Client: The target is human Hikeshi, a nuclear import carrier for Hsp70 chaperones. The site combines strands and loops, mostly near its N-terminus.

Target sequence: MFGCLVAGRLVQTAAQQVAEDKFVFDLPDYESINHVVVFMLGTIPFPEGMGGSVYFSYPDSNGMPVWQLLGFVTNGKPSAIFKISGLKSGEGSQHPFGAMNIVRTPSVAQIGISVELLDSMAQQTPVGNAAVSSVDSFTQFTQKMLDNFYNFASSFAVSQAQMTPSPSEMFIPANVVLKWYENFQRRLAQNPLFW

Starting 83-residue helical minibinder: SVLYLAEQYRQALQHVQYIYESAKKRLEQGDVEKALRSLQLAYKWAKLALERAQELGLTELIEEAQELIQQIEELMEKIRESQ

Consultant: The structures and binding effects here are all computed and would need testing in the lab. Each design is compared with its parent, the best design so far.

Client: For binding, is changing the binder's alanine 12 to isoleucine an improvement or a regression?

Consultant: A predicted regression. On helix 1, Ala12 only grazes target Ile44, while isoleucine rests against target Met1 and Ile44. But the binder shifts and loses hydrogen bonds to the target backbone at Gly42 and Thr43, which suggests the branched side chain is too bulky here.

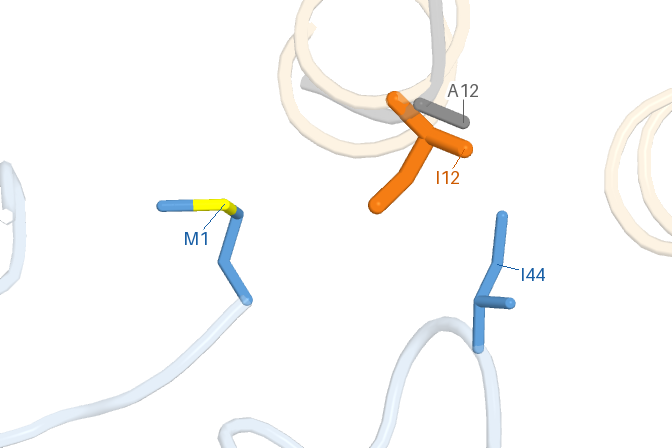
Alanine 12 to isoleucine, with the old side chain gray, the new one orange, and target Met1 and Ile44 blue. Throughout, dashed lines are the polar contacts of just the one model drawn; the text follows the consensus of the predictions, so the two can differ.

Client: Does glutamine 8 to asparagine outperform the parent?

Consultant: No, predicted binding is on par, so the parent stays. Gln8, on helix 1, lies against target Thr43 and Ile44 and hydrogen-bonds to the Thr43 backbone. The shorter asparagine scarcely reaches the target, but the binder moves and finds contacts at target Ser154 and Ser155 that may compensate.

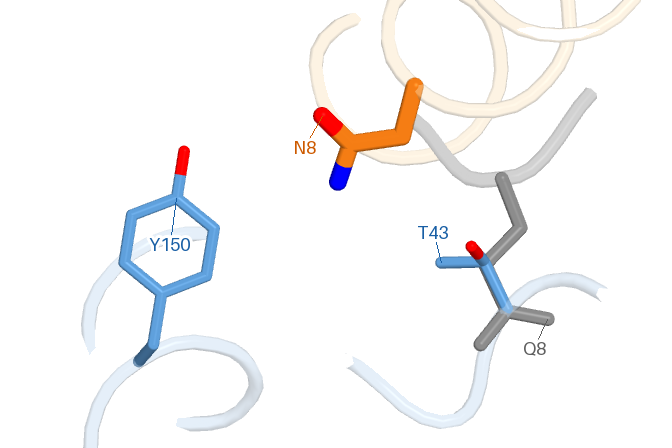
Glutamine 8 to asparagine, with target Thr43 and Tyr150.

Client: What does glutamine 8 to tyrosine do to affinity?

Consultant: It raises predicted affinity, and this design becomes the parent. Tyrosine gives up glutamine's hydrogen bond and lies against target Thr13 and Thr43, while a shift settles binder Ala12 onto target Ile44. A broad ring plausibly covers those threonines better than an amide can.

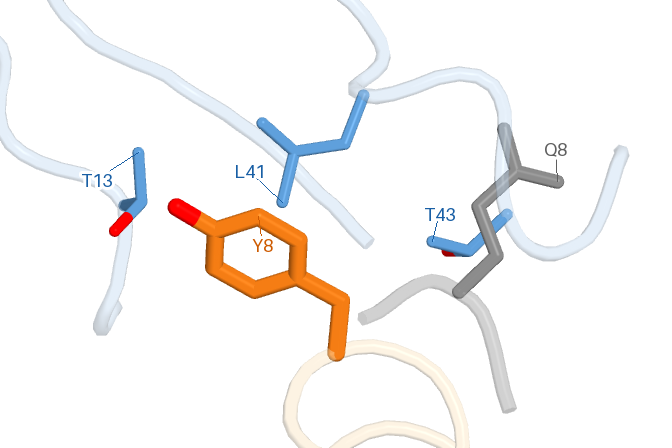
Glutamine 8 to tyrosine, with target Thr13, Leu41 and Thr43.

Client: Briefly, what follows from glutamine 11 to isoleucine?

Consultant: A steep predicted decline. Gln11, on helix 1, brushes target Met1, Thr13 and Ala14, whereas isoleucine makes no lasting contact. Binder His15 also loses its backbone hydrogen bond to target Gln17. A flexible polar side chain may suit this spot, though such light contacts hardly explain so large a drop.

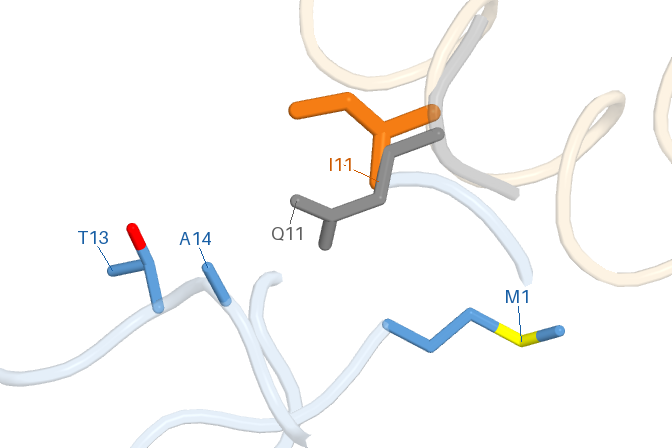
Glutamine 11 to isoleucine, with target Met1, Thr13 and Ala14.

Client: Alanine 49 to leucine: good idea or bad?

Consultant: Neither, as modelled binding holds steady. Both side chains touch target Ile44 from helix 2. The binder repositions, trading some contacts for others with no evident net benefit, and alanine stays.

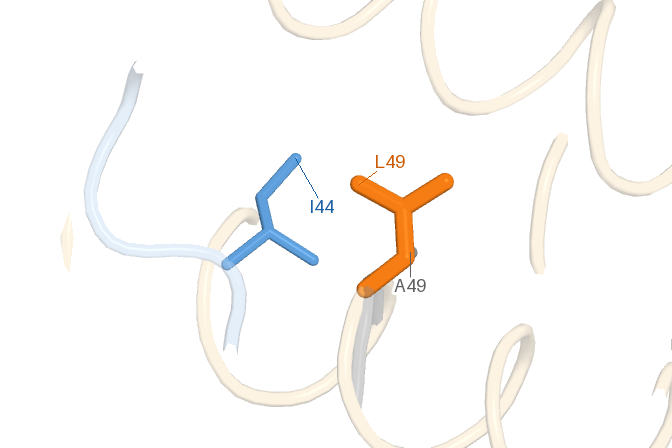
Alanine 49 to leucine, with target Ile44.

Client: Is histidine 15 to tryptophan likely to gain or lose affinity?

Consultant: It is expected to lose a great deal. His15, on helix 1, sits against target Met1, Gln17 and Phe23 and hydrogen-bonds with Gln17. Tryptophan keeps those neighbours and adds target Phe2, but the hydrogen bonding disappears and the binder shifts. Its double ring is probably too large to sit the same way.

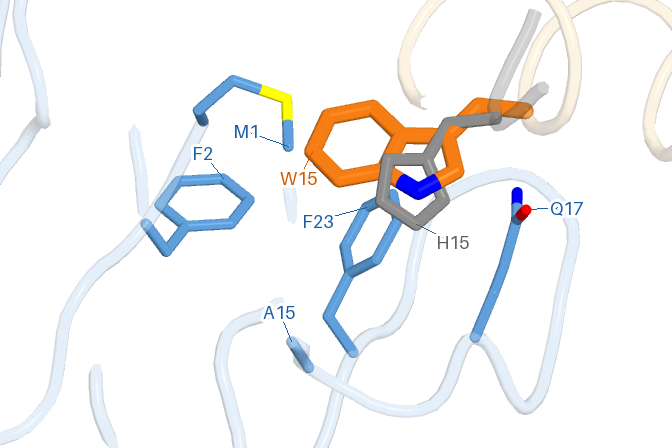
Histidine 15 to tryptophan, with target Met1, Phe2, Gln17 and Phe23.

Client: Is histidine 15 to tyrosine a step up or down from the parent?

Consultant: A large predicted step up, and it is carried forward. Tyrosine keeps histidine's packing and the backbone hydrogen bond to target Gln17, while its side chain now bonds to the backbone of target Ala15 instead of to Gln17. A single ring tipped with a hydroxyl seems to supply both fit and polar reach. Binder Gln11 also gains a hydrogen bond to the backbone of target Thr13.

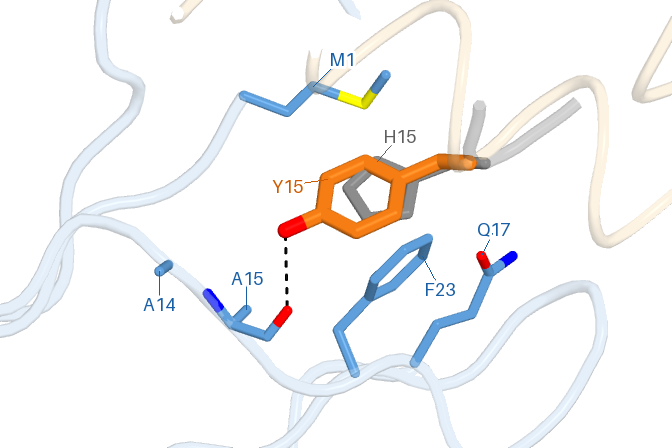
Histidine 15 to tyrosine, with target Met1, Ala15, Gln17 and Phe23.

Client: Does serine 38 to tyrosine, together with glutamate 60 to aspartate, beat the parent?

Consultant: No, computed binding is about level, so neither is kept. Ser38, on helix 2, hydrogen-bonds to target Glu20. Tyrosine touches target Glu20 and Asp21 and bonds to Asp21 instead, perhaps an even exchange. Binder position 60, on helix 3, has no stable contact either way.

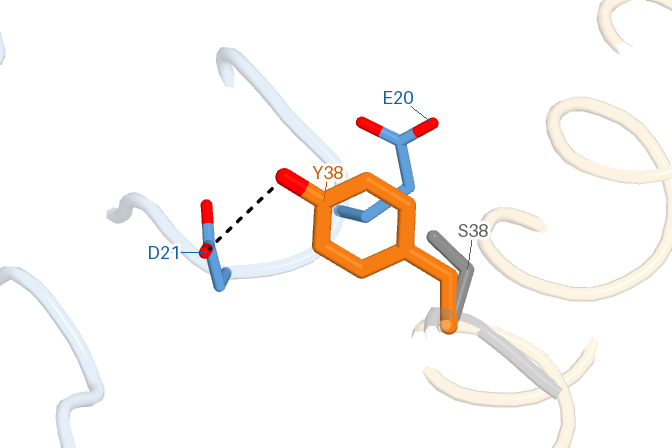
Serine 38 to tyrosine, with target Glu20 and Asp21.

Client: How does affinity respond to alanine 6 to tyrosine plus threonine 59 to leucine?

Consultant: It is predicted to fall. On helix 1, Tyr6 presses against target Met170, which alanine only skims, while position 59 on helix 3 stays out of the interface. Binder Leu41 loses touch with target Asp21, but other contacts appear, so the cause is unclear and neither swap can be blamed alone.

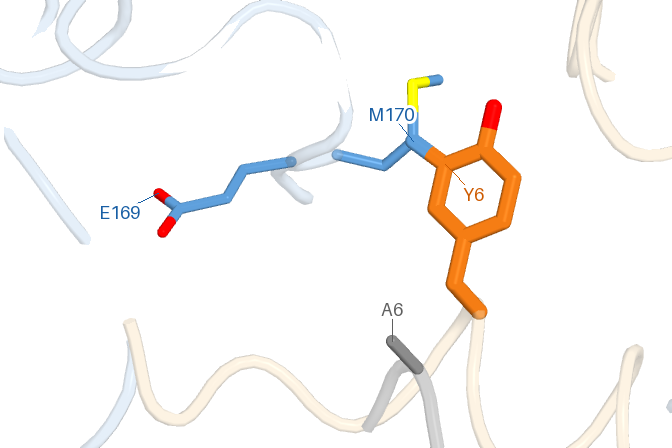
Alanine 6 to tyrosine, with target Glu169 and Met170.

Client: What comes of tyrosine 15 to lysine with serine 38 to glycine?

Consultant: A severe predicted decline. No reliable bound arrangement emerges, so the new contacts are unknown. Lysine removes the ring that rests on target Met1 and Phe23. Glycine removes the hydroxyl that bonds to target Glu20 and tends to loosen helices. Either could contribute.

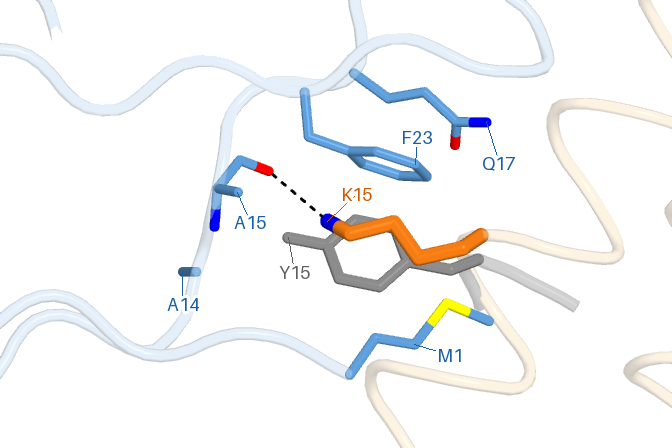
Tyrosine 15 to lysine, with target Met1, Ala15, Gln17 and Phe23.

Client: Tyrosine 9 to valine with serine 38 to alanine: good or bad for binding?

Consultant: Good, as predicted affinity rises, and both pass into the parent. Tyr9, on helix 1, leans on target Thr43 and Ile44, whereas valine just grazes Thr43. Ala38 still touches target Glu20 without serine's hydrogen bond. Elsewhere, binder Gln11 bonds to the backbone of target Met1, and binder Arg52 meets target Ile44. Valine may free up room and alanine may steady its helix, but their contributions cannot be separated.

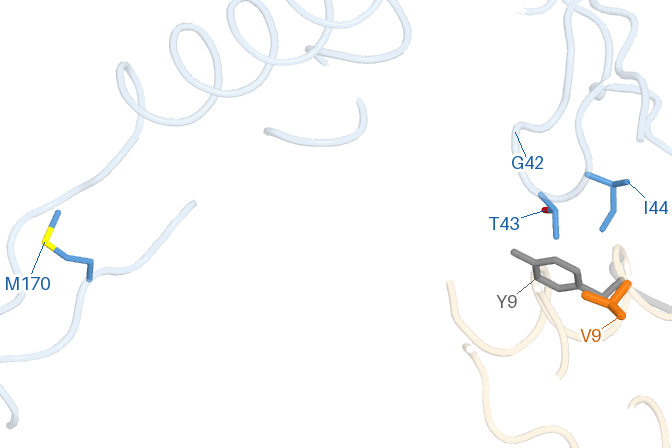
Tyrosine 9 to valine, with target Gly42, Thr43 and Ile44.

Client: Would you expect tyrosine 8 to phenylalanine to gain or lose affinity?

Consultant: Neither; affinity is expected to hold, and tyrosine stays. Both rings contact target Thr13, Leu41 and Thr43, which suggests that the ring does the work and the hydroxyl is dispensable.

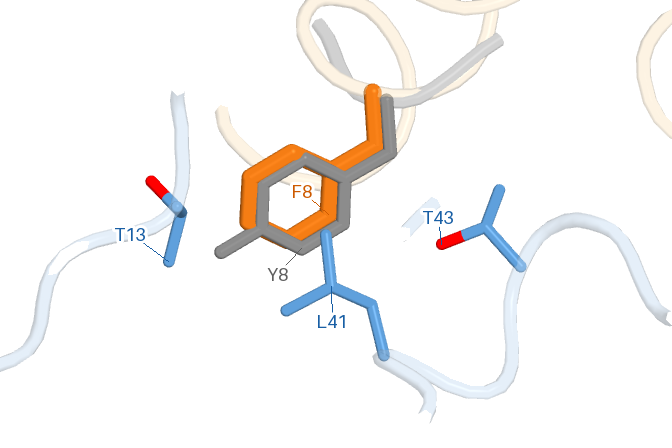
Tyrosine 8 to phenylalanine, with target Thr13, Leu41 and Thr43.

Client: Is isoleucine 19 to arginine with tryptophan 45 to tyrosine an improvement or a regression?

Consultant: A large predicted regression. In the parent, Ile19 on helix 1 touches target Glu20. Trp45 on helix 2 nestles among target Met1, Phe23, Pro47 and Val115 and hydrogen-bonds to the backbone of target Pro45. Tyrosine may fill that nonpolar hollow poorly, but this design cannot be placed on the target with confidence, and arginine could also be responsible.

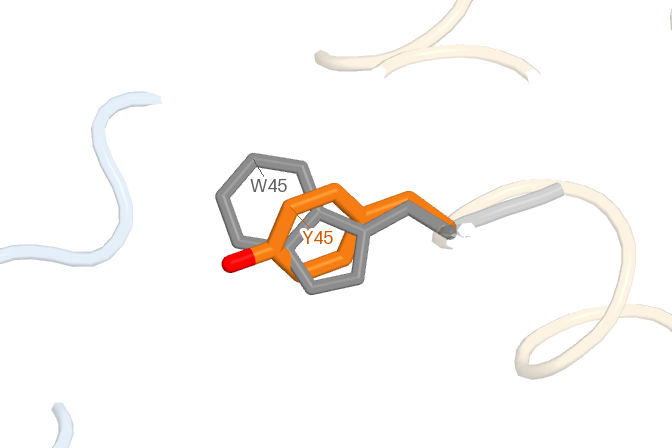
Tryptophan 45 to tyrosine, with no target residue near enough to draw.

Client: Does isoleucine 19 to tyrosine with tryptophan 45 to phenylalanine outperform the parent?

Consultant: No, it is predicted to bind far worse, again without a dependable placement. Phenylalanine is smaller than tryptophan and lacks the ring NH to bond with target Pro45, while tyrosine might crowd target Glu20. Neither swap is isolated here.

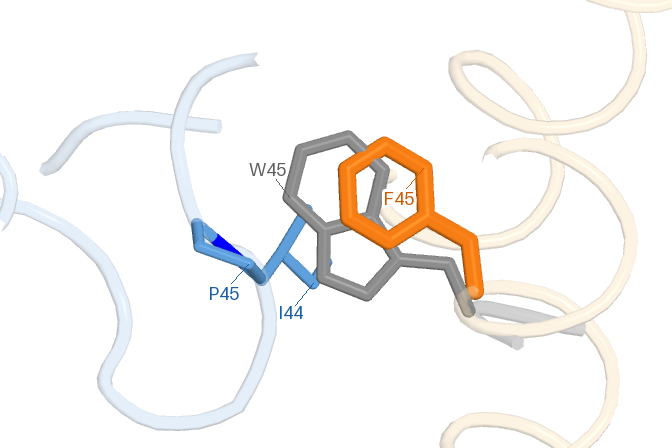
Tryptophan 45 to phenylalanine, with target Ile44 and Pro45.

Client: Which design ranks highest overall?

Consultant: The one combining glutamine 8 to tyrosine, tyrosine 9 to valine, histidine 15 to tyrosine and serine 38 to alanine. Its predicted binding is far better than the starting design's, and its interface is modelled with confidence.

Its sequence: SVLYLAEYVRQALQYVQYIYESAKKRLEQGDVEKALRALQLAYKWAKLALERAQELGLTELIEEAQELIQQIEELMEKIRESQ

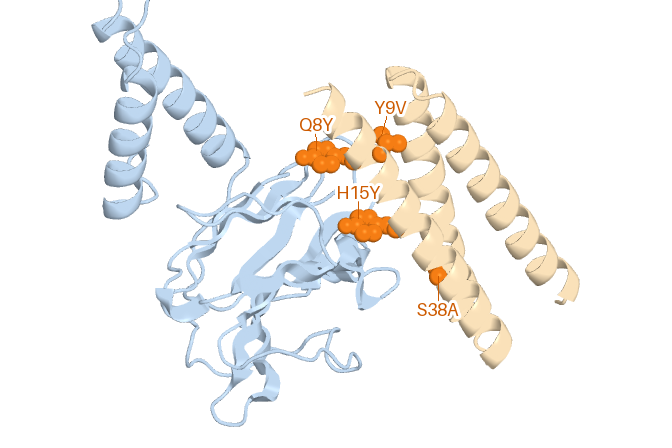
The whole final complex, with the target pale blue, the binder pale orange and side chains that differ from the start as orange spheres.

Client: What does this target want from a binder?

Consultant: The predictions favor aromatic anchors on two helices. At binder position 8, tyrosine or phenylalanine covers target Thr13, Leu41 and Thr43. At 15, tyrosine combines packing with a hydrogen bond to the target backbone. At 45, tryptophan does likewise, though it is only ever swapped alongside binder Ile19.

Around these, the favored design uses polar side chains: binder Gln11 reaches the target backbone, while binder Ser22 and Arg26 hold target Glu20 with a hydrogen bond and a salt bridge. It keeps alanine at 12 and pairs valine at 9 with alanine at 38.

The predictions argue against isoleucine at 11 or 12, tryptophan at 15, and replacing binder Ile19 and Trp45 together. Extra bulk that merely adds contacts is no guarantee of better modelled binding.